Researcher: The target is a nucleotidyltransferase domain-containing protein from Clostridia.

Target sequence: MALPYTLDQLQARLIPVFSRNRVRRATLFGSYSQGKATAQSDVDLLVDSGLHGLQFFGLLEDVCSSLECKVDLTDVKDVIPNSKIDQEIQRTGVLIYEQ

Starting nanobody, numbered sequentially: EVQLVESGGGLVQPGGSLRLSCAASGFTLSKGITAWFRQAPGKEREGVSGISSVRDRTYYADSVKGRFTISSDNAKNTVYLQMNSLRPEDTAVYYCARREPGSGYGADLENFDYWGKGTLVTVSS

A model of the two together, with the target as the first chain:
Amino acid sequence: MALPYTLDQLQARLIPVFSRNRVRRATLFGSYSQGKATAQSDVDLLVDSGLHGLQFFGLLEDVCSSLECKVDLTDVKDVIPNSKIDQEIQRTGVLIYEQ
Amino acid sequence: EVQLVESGGGLVQPGGSLRLSCAASGFTLSKGITAWFRQAPGKEREGVSGISSVRDRTYYADSVKGRFTISSDNAKNTVYLQMNSLRPEDTAVYYCARREPGSGYGADLENFDYWGKGTLVTVSS
């Protein structure tokens, strides 16, 4: 019933999580950013979090807990230039949160 | 009141094994994570491993991958760290920590809300 989320629904659920974790920026990409998501689609997120290790693991848990679907969360430090994910972010990315 | 009590530390020879326990009270293992940190003398505290009991998801620092295993027993409200193939550089005070979903991290910017008092692990011949 709640899936797929609208952009407004995603932002309402995620903004408190990003704020609490002091995430700098978050970009939605993939099917959700293109308006092509289904109930089975992953929410693909790129964050500039400044978090490492267990702190990033904690952010991931918070994001997964706030959403009722699969989440793919990647930090900007882990994106390899010209990789498939980098190209998809460049092609479809939509900024949804910035401090 | 949330409390975390670590046990299982001690003196062990290199190559040996220890199992640490973190008994939790005042909450149930649910959303959020429970983690192990360690701090050697003169060093910064570092993350070792973490577990999301609900999602059966785990994290390991590169320095311990393949040697340490984190697990939980939700019925006992306890998280374990099985430490195998121990090395002298694993010597540290090990702390259990809990990060609840939706909780802030107060004034100190740490992501973890609750901490145990620690248990000493010494790896020495």
């Amino acid at each position: 019933m709640a899936l797929p989320y609208t952009l407004d629904q995603l932002q309402a659920r995620l903004i408190p999580v990003f704020s609490r974790n002091r995430v700098r920026r978050a970009t939605l990409f993939g099917s959700y950013s293109q308006g092509k998501a289904t109930a089975q689609s992953d929410v693909d997120l790129l964050v500039d979090s400044g978090l490492h290790g267990l702190q990033f693991f904690g952010l991931l848990e918070d994001v997964c807990s706030s959403l009722e679907c699969k989440v793919d969360l990647t930090d900007v430090k882990d994106v390899i230039p010209n990789s498939k994910i980098d190209q998809e972010i460049q092609r479809t990315g939509v900024l949804i949160y910035e401090q | 009141e949330v409390q975390l009590v670590e046990s299982g530390g001690g003196l062990v020879q290199p190559g040996g094994s220890l199992r640490l326990s973190c008994a939790a009270s005042g909450f149930t293992l649910s959303k959020g994570i429970t983690a192990w940190f360690r701090q050697a003398p003169g060093k910064e505290r570092e993350g070792v491993s973490g577990i999301s009991s609900v999602r059966d998801r785990t994290y390991y620092a590169d320095s311990v991958k393949g040697r340490f295993t984190i697990s939980s027993d939700n019925a006992k409200n306890t998280v374990y760290l099985q430490m195998n193939s121990l090395r002298p550089e694993d010597t540290a005070v090990y702390y259990c920590a809990r990060r609840e979903p939706g909780s802030g991290y107060g004034a100190d910017l740490e992501n973890f809300d609750y901490w145990g008092k620690g248990t000493l692990v010494t790896v020495s011949s």

Modeller: All structures and binding outcomes here are computer predictions, not measurements.

Researcher: The first variant changes the binder's Gly50 to Thr in CDR2. The glycine only grazes target Leu54 and Phe57. What happens?

Modeller: Predicted affinity decreases sharply, and no reliable binding arrangement emerges. There may be no room for a side chain so near those two residues. The starting design remains the template.

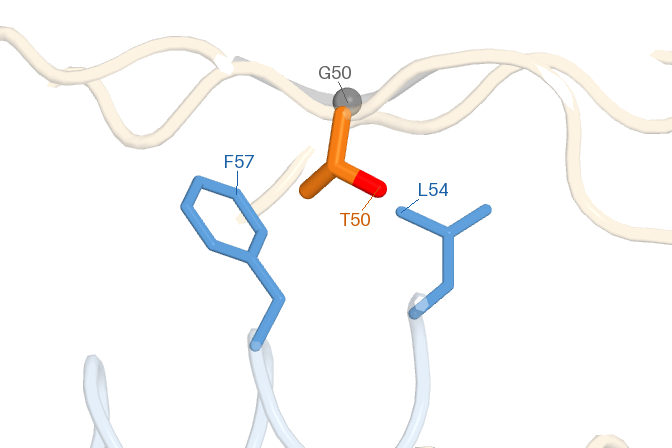
Gly50 to Thr, overlaid on the template's pose near target Leu54 and Phe57, with old side chains gray, new ones orange and target residues blue. Throughout, dashed lines are the polar contacts of just the one model drawn; the text counts only contacts that most of the models share.

Researcher: What about Lys31 to Phe and Ile33 to Val in CDR1, with Ile51 to Asn in CDR2? Lys31 rests on target Ser65, Ile33 on target Phe57 and Glu61, and Ile51 brushes that Phe57.

Modeller: The combination is predicted to be strongly deleterious. Val33 and Asn51 keep the same neighbours, but Phe31 finds no lasting partner, and the binder's Gly32 loses its backbone hydrogen bond to target Glu61. CDR1 may sit less well, though no single change can be blamed.

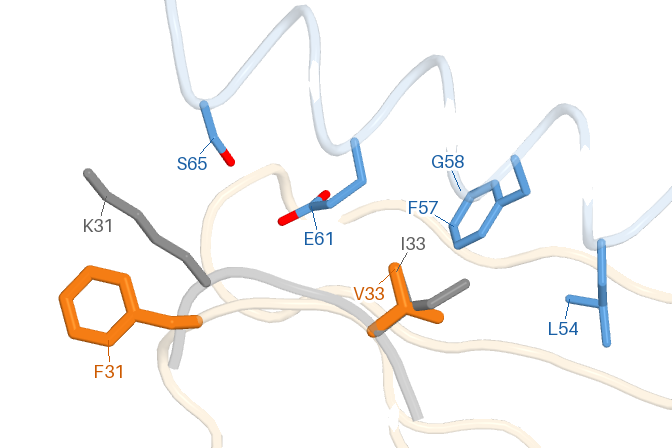
Ile33 to Val and Lys31 to Phe, with target Phe57, Glu61 and Ser65.

Researcher: Take Arg55 to Phe in CDR2, with Gly106 to Ala and Ala107 to His in CDR3. Arg55 forms a salt bridge with target Glu61 and hydrogen bonds with target Ser65 and the Cys64 backbone. The other two have no stable contact.

Modeller: This variant is predicted to bind better and becomes the template. Phe55 lies against the same three helix residues, while Ala106 and His107 make no consistent contact. Ring packing may make up for exposed polar bonds, which compete with water, but the CDR3 changes could also contribute.

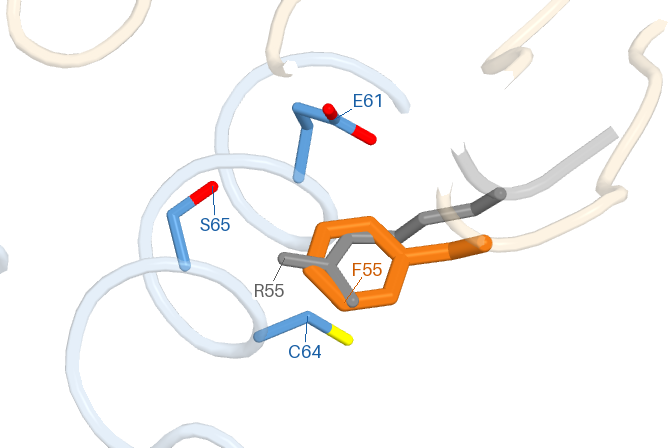
Arg55 to Phe, with target Glu61, Cys64 and Ser65.

Researcher: Ser52 in CDR2 hydrogen-bonds to target Glu61. How does Ser52 to Gly fare?

Modeller: Predicted affinity decreases, so the template stands. Gly52 hardly reaches target Phe57 and Glu61. The binder's Ser53 takes over bonding to the glutamate, but its Phe55 loses contact with target Glu61 and Ser65. Removing the side chain probably leaves a gap and loosens the loop.

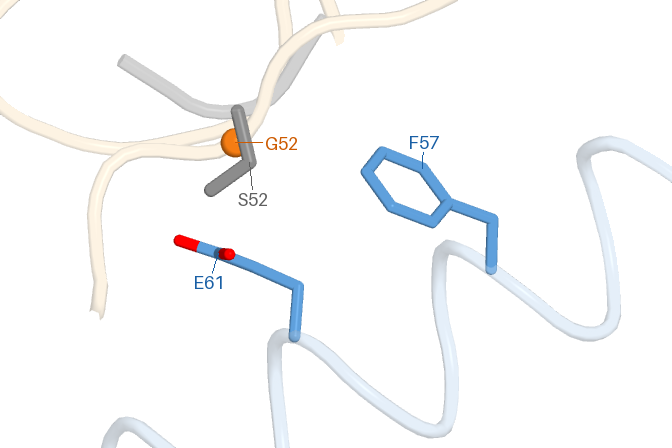
Ser52 to Gly, with target Phe57 and Glu61.

Researcher: And Gly50 to Ser, where the glycine skims target Leu54 and Phe57?

Modeller: It is predicted to destabilize the complex severely, leaving no dependable pose. With threonine behaving alike, even a small side chain seems too much here, although both residues tested also bring a hydroxyl near nonpolar groups.

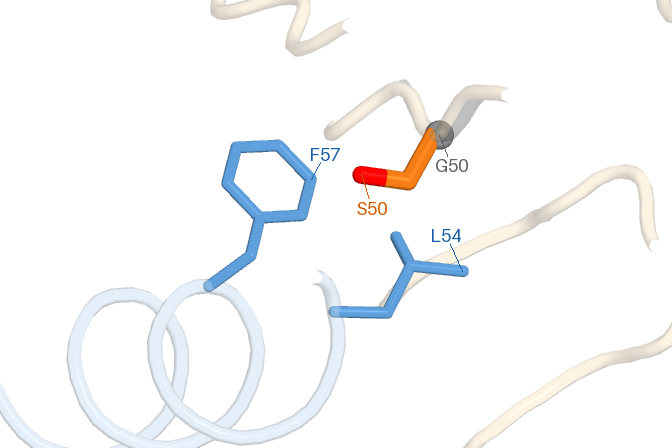
Gly50 to Ser, overlaid on the template's pose beside target Leu54 and Phe57.

Researcher: What does Ser52 to Ile do, given the serine's hydrogen bond to target Glu61?

Modeller: It is predicted to be beneficial and is carried forward. Ile52 packs against target Phe57 and Glu61. The binder's Gly32 loses its bond to that glutamate, but the Gly102 backbone gains one, and Ala106 and His107 bond to target Asn21. Considering the glycine result too, filling this space with nonpolar bulk seems worth more than the serine's bond.

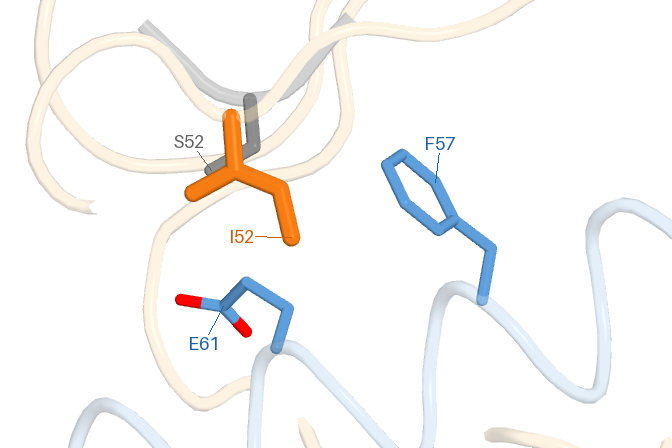
Ser52 to Ile, with target Phe57 and Glu61.

Researcher: Consider Arg57 to Tyr in CDR2. The arginine lies on target Phe57 and Leu60 and hydrogen-bonds to the backbone of target Val71.

Modeller: The change is predicted to be neutral and is not kept. Tyr57 preserves those interactions and adds target Cys64. Either residue can apparently cover the nonpolar patch while offering a polar tip to the strand.

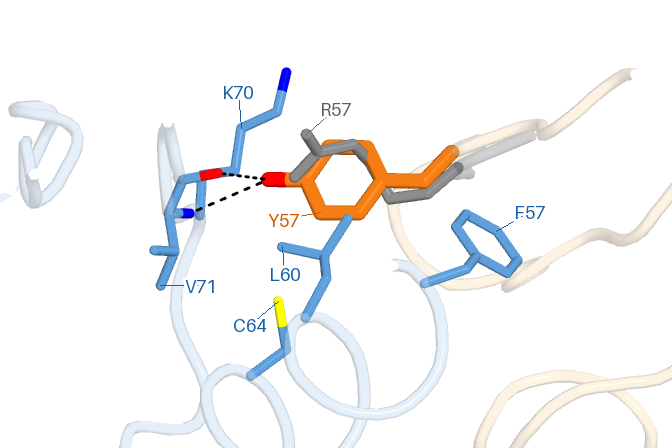
Arg57 to Tyr, with target Phe57, Leu60, Cys64 and Val71.

Researcher: Suppose Arg57 to Tyr comes with Ile52 to Ser and Ser53 to Val. Ile52 sits against target Phe57 and Glu61, Ser53 has no regular partner, and Arg57 contacts target Phe57, Leu60 and Val71.

Modeller: That variant is predicted to bind worse. Ser52 bonds to target Glu61 again, Val53 stays unengaged, and Tyr57 extends to target Cys64 and Lys70. Losing the isoleucine's packing is the likeliest cost, given the earlier single change at 52.

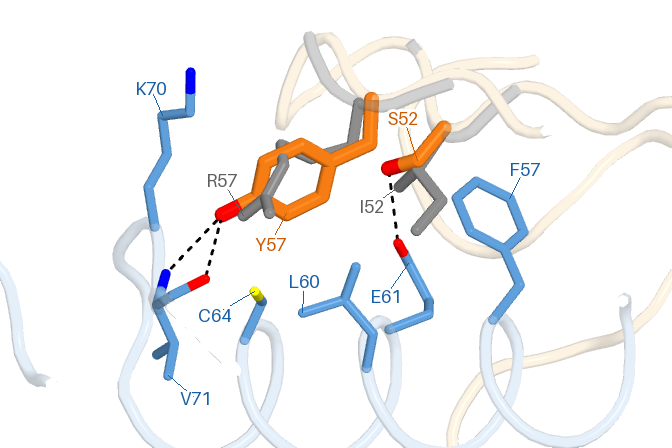
Arg57 to Tyr and Ile52 to Ser, with target Phe57, Leu60, Glu61 and Val71.

Researcher: In CDR3, Phe112 now only brushes target Leu54. What about Phe112 to Tyr?

Modeller: Predicted affinity is essentially unchanged, as is the template. Tyr112 makes the same glancing contact, so its hydroxyl seems to have little to do.

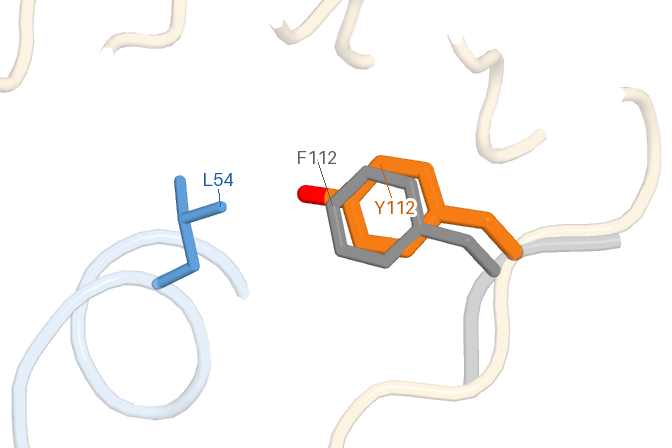
Phe112 to Tyr, with target Leu54.

Researcher: How about Ile52 to Ser, Val54 to Arg and Arg57 to Tyr? The binder's Val54 has no steady partner, Ile52 covers target Phe57 and Glu61, and Arg57 meets target Phe57, Leu60 and Val71.

Modeller: The set is predicted to be deleterious. Arg54 just reaches target Glu68, and Ser52 and Tyr57 behave as when last paired. The shared return to serine again looks like the probable cause.

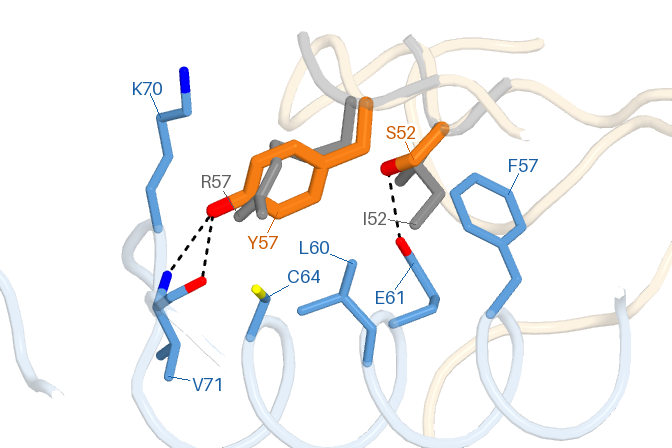
Arg57 to Tyr and Ile52 to Ser, with target Phe57, Glu61, Cys64 and Lys70.

Researcher: Now Ile52 to Val and Tyr59 to Arg in CDR2, with Pro101 to Asp in CDR3. Ile52 contacts target Phe57 and Glu61, Tyr59 covers target Gly53, Leu54 and Phe57, and Pro101 grazes that Glu61.

Modeller: Predicted affinity falls steeply, and there is no trustworthy pose to inspect. Putting a charge on the nonpolar patch, placing an acid near the glutamate, or shortening residue 52 could each cost something.

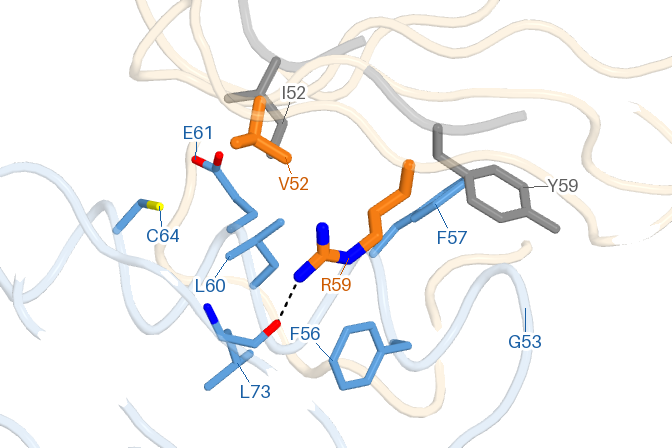
Tyr59 to Arg and Ile52 to Val, with target Gly53, Phe57, Leu60 and Glu61.

Researcher: What of Ile51 to Leu, Tyr59 to Val and Gly104 to Gln? Ile51 skims target Phe57, Tyr59 rests on target Gly53, Leu54 and Phe57, and Gly104 in CDR3 lightly meets target Arg20, Asn21 and Asp62.

Modeller: This is predicted to bind far worse, again without a convincing pose. Both this variant and the previous one remove the ring at 59, which suggests it matters, though neither tests it alone.

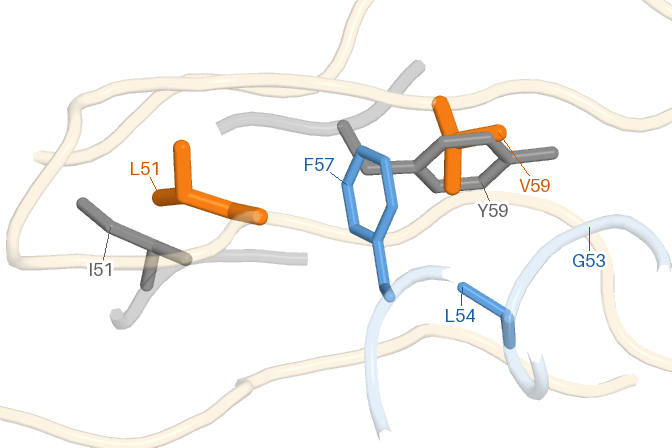
Tyr59 to Val and Ile51 to Leu, with target Gly53, Leu54 and Phe57.

Researcher: Combine Val54 to Arg, Arg57 to Tyr and Phe112 to Tyr. Val54 lacks a regular contact, Arg57 meets target Phe57, Leu60 and Val71, and Phe112 grazes target Leu54.

Modeller: Together they are predicted to stabilize the complex, and all three enter the template. Arg54 lies against target Glu68 and hydrogen-bonds to its backbone, Tyr57 adds target Cys64, and Tyr112 stays marginal. The binder's Ile52 also reaches target Leu60, and Gly32 regains its bond to target Glu61. Each tyrosine was neutral alone, so the gain may come from the arginine's reach to the target loop or from the combination.

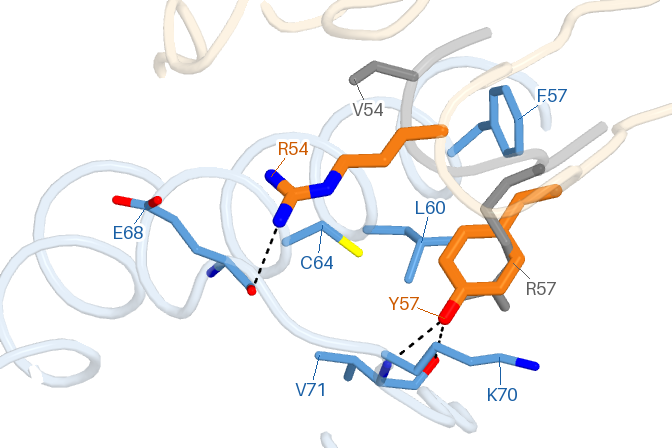
Arg57 to Tyr and Val54 to Arg, with target Phe57, Cys64, Glu68 and Val71.

Researcher: Next come Ala35 to His in CDR1, Ile52 to Leu and Tyr59 to Trp. Ala35 just meets target Leu54, Ile52 contacts target Phe57, Leu60 and Glu61, and Tyr59 covers target Gly53, Leu54 and Phe57.

Modeller: The predicted effect is strongly deleterious, and the binder shifts position. His35 bonds to target Glu61, Leu52 moves to target Cys64, and Trp59 keeps its partners. The binder's Ile33 leaves target Phe57, and framework Phe37 leaves target Leu54. Added bulk probably disrupts a close fit.

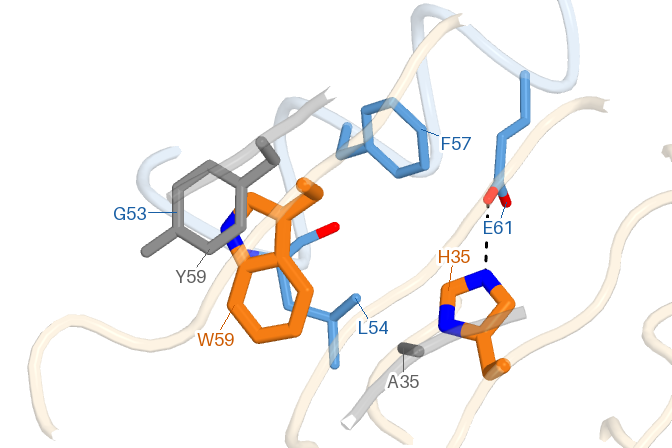
Tyr59 to Trp and Ala35 to His, with target Gly53, Leu54, Phe57 and Glu61.

Researcher: And Ile33 to Trp, Thr58 to Val and Gly102 to Asn? Ile33 lies on target Phe57 and Glu61, Thr58 in CDR2 brushes that Phe57, and the Gly102 backbone in CDR3 bonds to target Glu61 and Ser65.

Modeller: Predicted affinity decreases greatly. Trp33 adds target Leu54, Val58 stays marginal, and Asn102 bonds to target Arg20, Asp62 and Ser66. However, the binder's Gly32 loses its bond to target Glu61, and Arg99 leaves target Gly58. The large tryptophan may be displacing its neighbours.

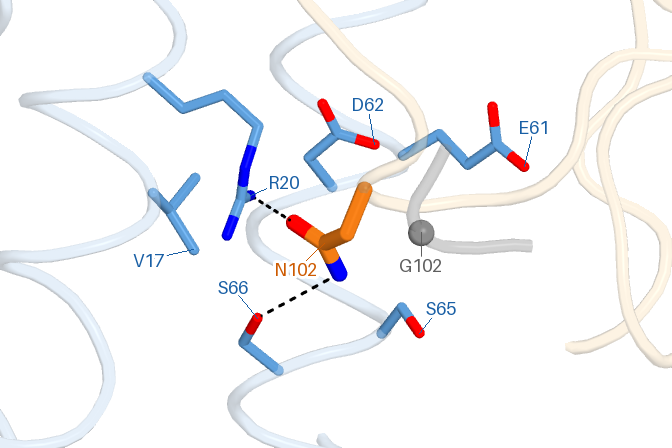
Gly102 to Asn, with target Arg20, Glu61, Asp62 and Ser66.

Researcher: Leu109 in CDR3 rests on target Gln55. What does Leu109 to Phe give?

Modeller: It is predicted to bind about equally well, so leucine stays. Phe109 touches the same glutamine, and the larger ring apparently finds nothing further to cover.

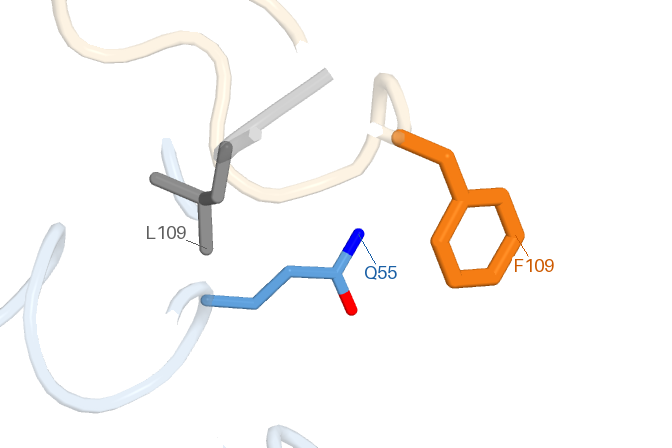
Leu109 to Phe beside target Gln55, with the old binder overlaid on the new pose.

Researcher: What about Gly102 to Asn alone, where the glycine backbone bonds to target Glu61 and Ser65?

Modeller: That is predicted to be neutral and is not adopted. The Asn102 backbone keeps target Glu61 and trades target Ser65 for Asp62. This suggests that the earlier triple's large loss involved Trp33 or Val58.

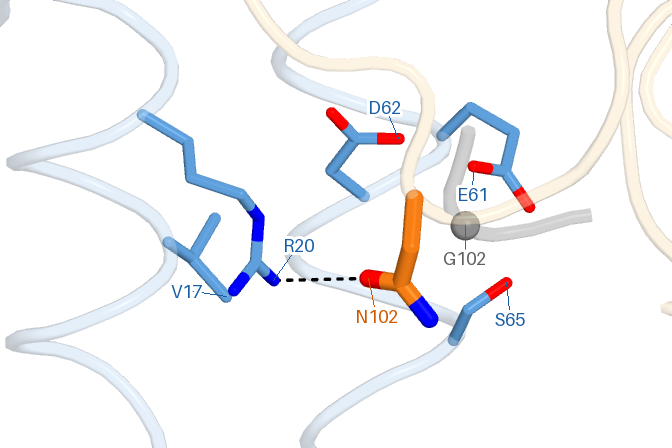
Gly102 to Asn, with target Glu61, Asp62 and Ser65.

Researcher: Take Ile33 to Val, Phe55 to Leu and, in CDR3, Arg99 to Tyr. Ile33 contacts target Phe57 and Glu61, and Phe55 now covers target Cys64, Cys69 and Lys70. Arg99 lies on target Gly58 and forms a salt bridge with that Glu61.

Modeller: The variant is predicted to bind worse. Val33 keeps its partners, Leu55 retains only target Cys64, and Tyr99 bonds to target Asp62. The binder's Arg54 leaves target Glu68 for Glu61. Reduced coverage at 55 and the lost charge at 99 are both plausible causes.

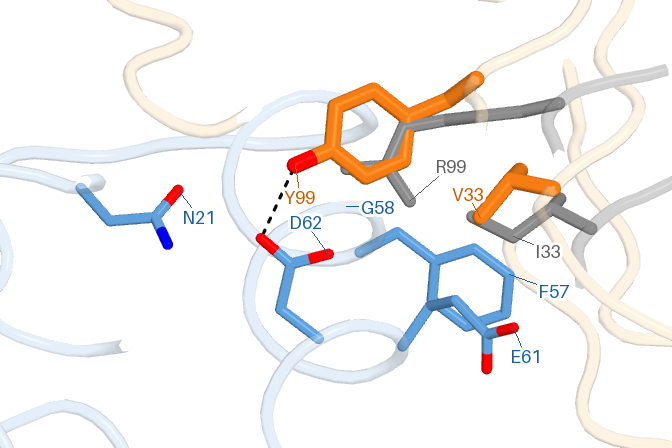
Arg99 to Tyr and Ile33 to Val, with target Phe57, Gly58, Glu61 and Asp62.

Researcher: How does Gly32 to Lys fare in CDR1? The glycine's backbone hydrogen-bonds to target Glu61.

Modeller: It is predicted to destabilize the complex and is not kept. Despite its opposite charge, Lys32 scarcely contacts the glutamate. The binder's Ile33 picks up a backbone bond there, but Gly102 loses its own, and Ile52 leaves target Leu60. Glycine probably allows a closer arrangement of the loops.

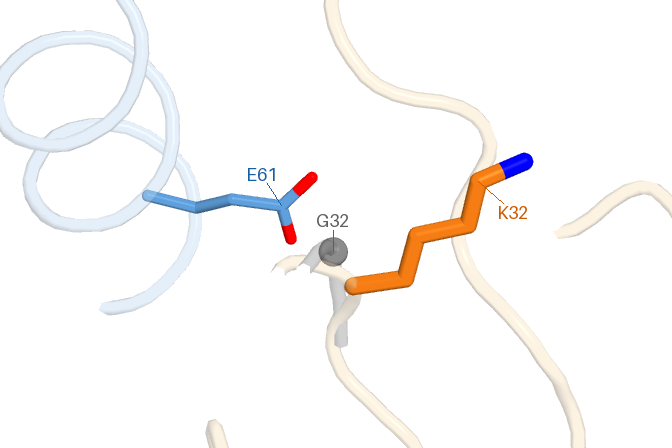
Gly32 to Lys, with target Glu61.

Researcher: Which design comes out best overall?

Modeller: The current template, which is predicted to bind far better than the start, with a confidently modelled interface. It carries Ser52 to Ile, Val54 to Arg, Arg55 to Phe, Arg57 to Tyr, Gly106 to Ala, Ala107 to His and Phe112 to Tyr.

Its sequence: EVQLVESGGGLVQPGGSLRLSCAASGFTLSKGITAWFRQAPGKEREGVSGIISRFDYTYYADSVKGRFTISSDNAKNTVYLQMNSLRPEDTAVYYCARREPGSGYAHDLENYDYWGKGTLVTVSS

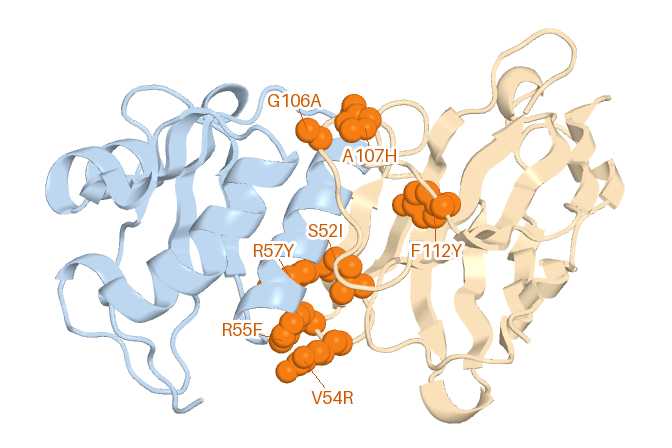
The final complex, with the target pale blue, the binder pale orange and side chains that differ from the start as orange spheres.

Researcher: What does this target want from a binder?

Modeller: The predictions favor close nonpolar coverage of target Leu54, Phe57 and Leu60, supplied by the binder's Ile33, Phe37, Ile52, Tyr57 and Tyr59. Isoleucine at 52 has the clearest individual support, while 57 accepts arginine or tyrosine, both bonding to the target Val71 backbone. Target Glu61 is held by the binder's Arg99 and the backbones at 32 and 102. The favored design also places Phe55 over target Cys64 and the following loop, with Arg54 at target Glu68, though neither change was tested alone. Binder positions 102, 109 and 112 tolerate the single changes tried.

The predictions argue against replacing Gly50 or Gly32, or shrinking residue 52. Less certainly, since these came in combinations, they disfavor extra bulk at 33 and 35 and replacing Tyr59.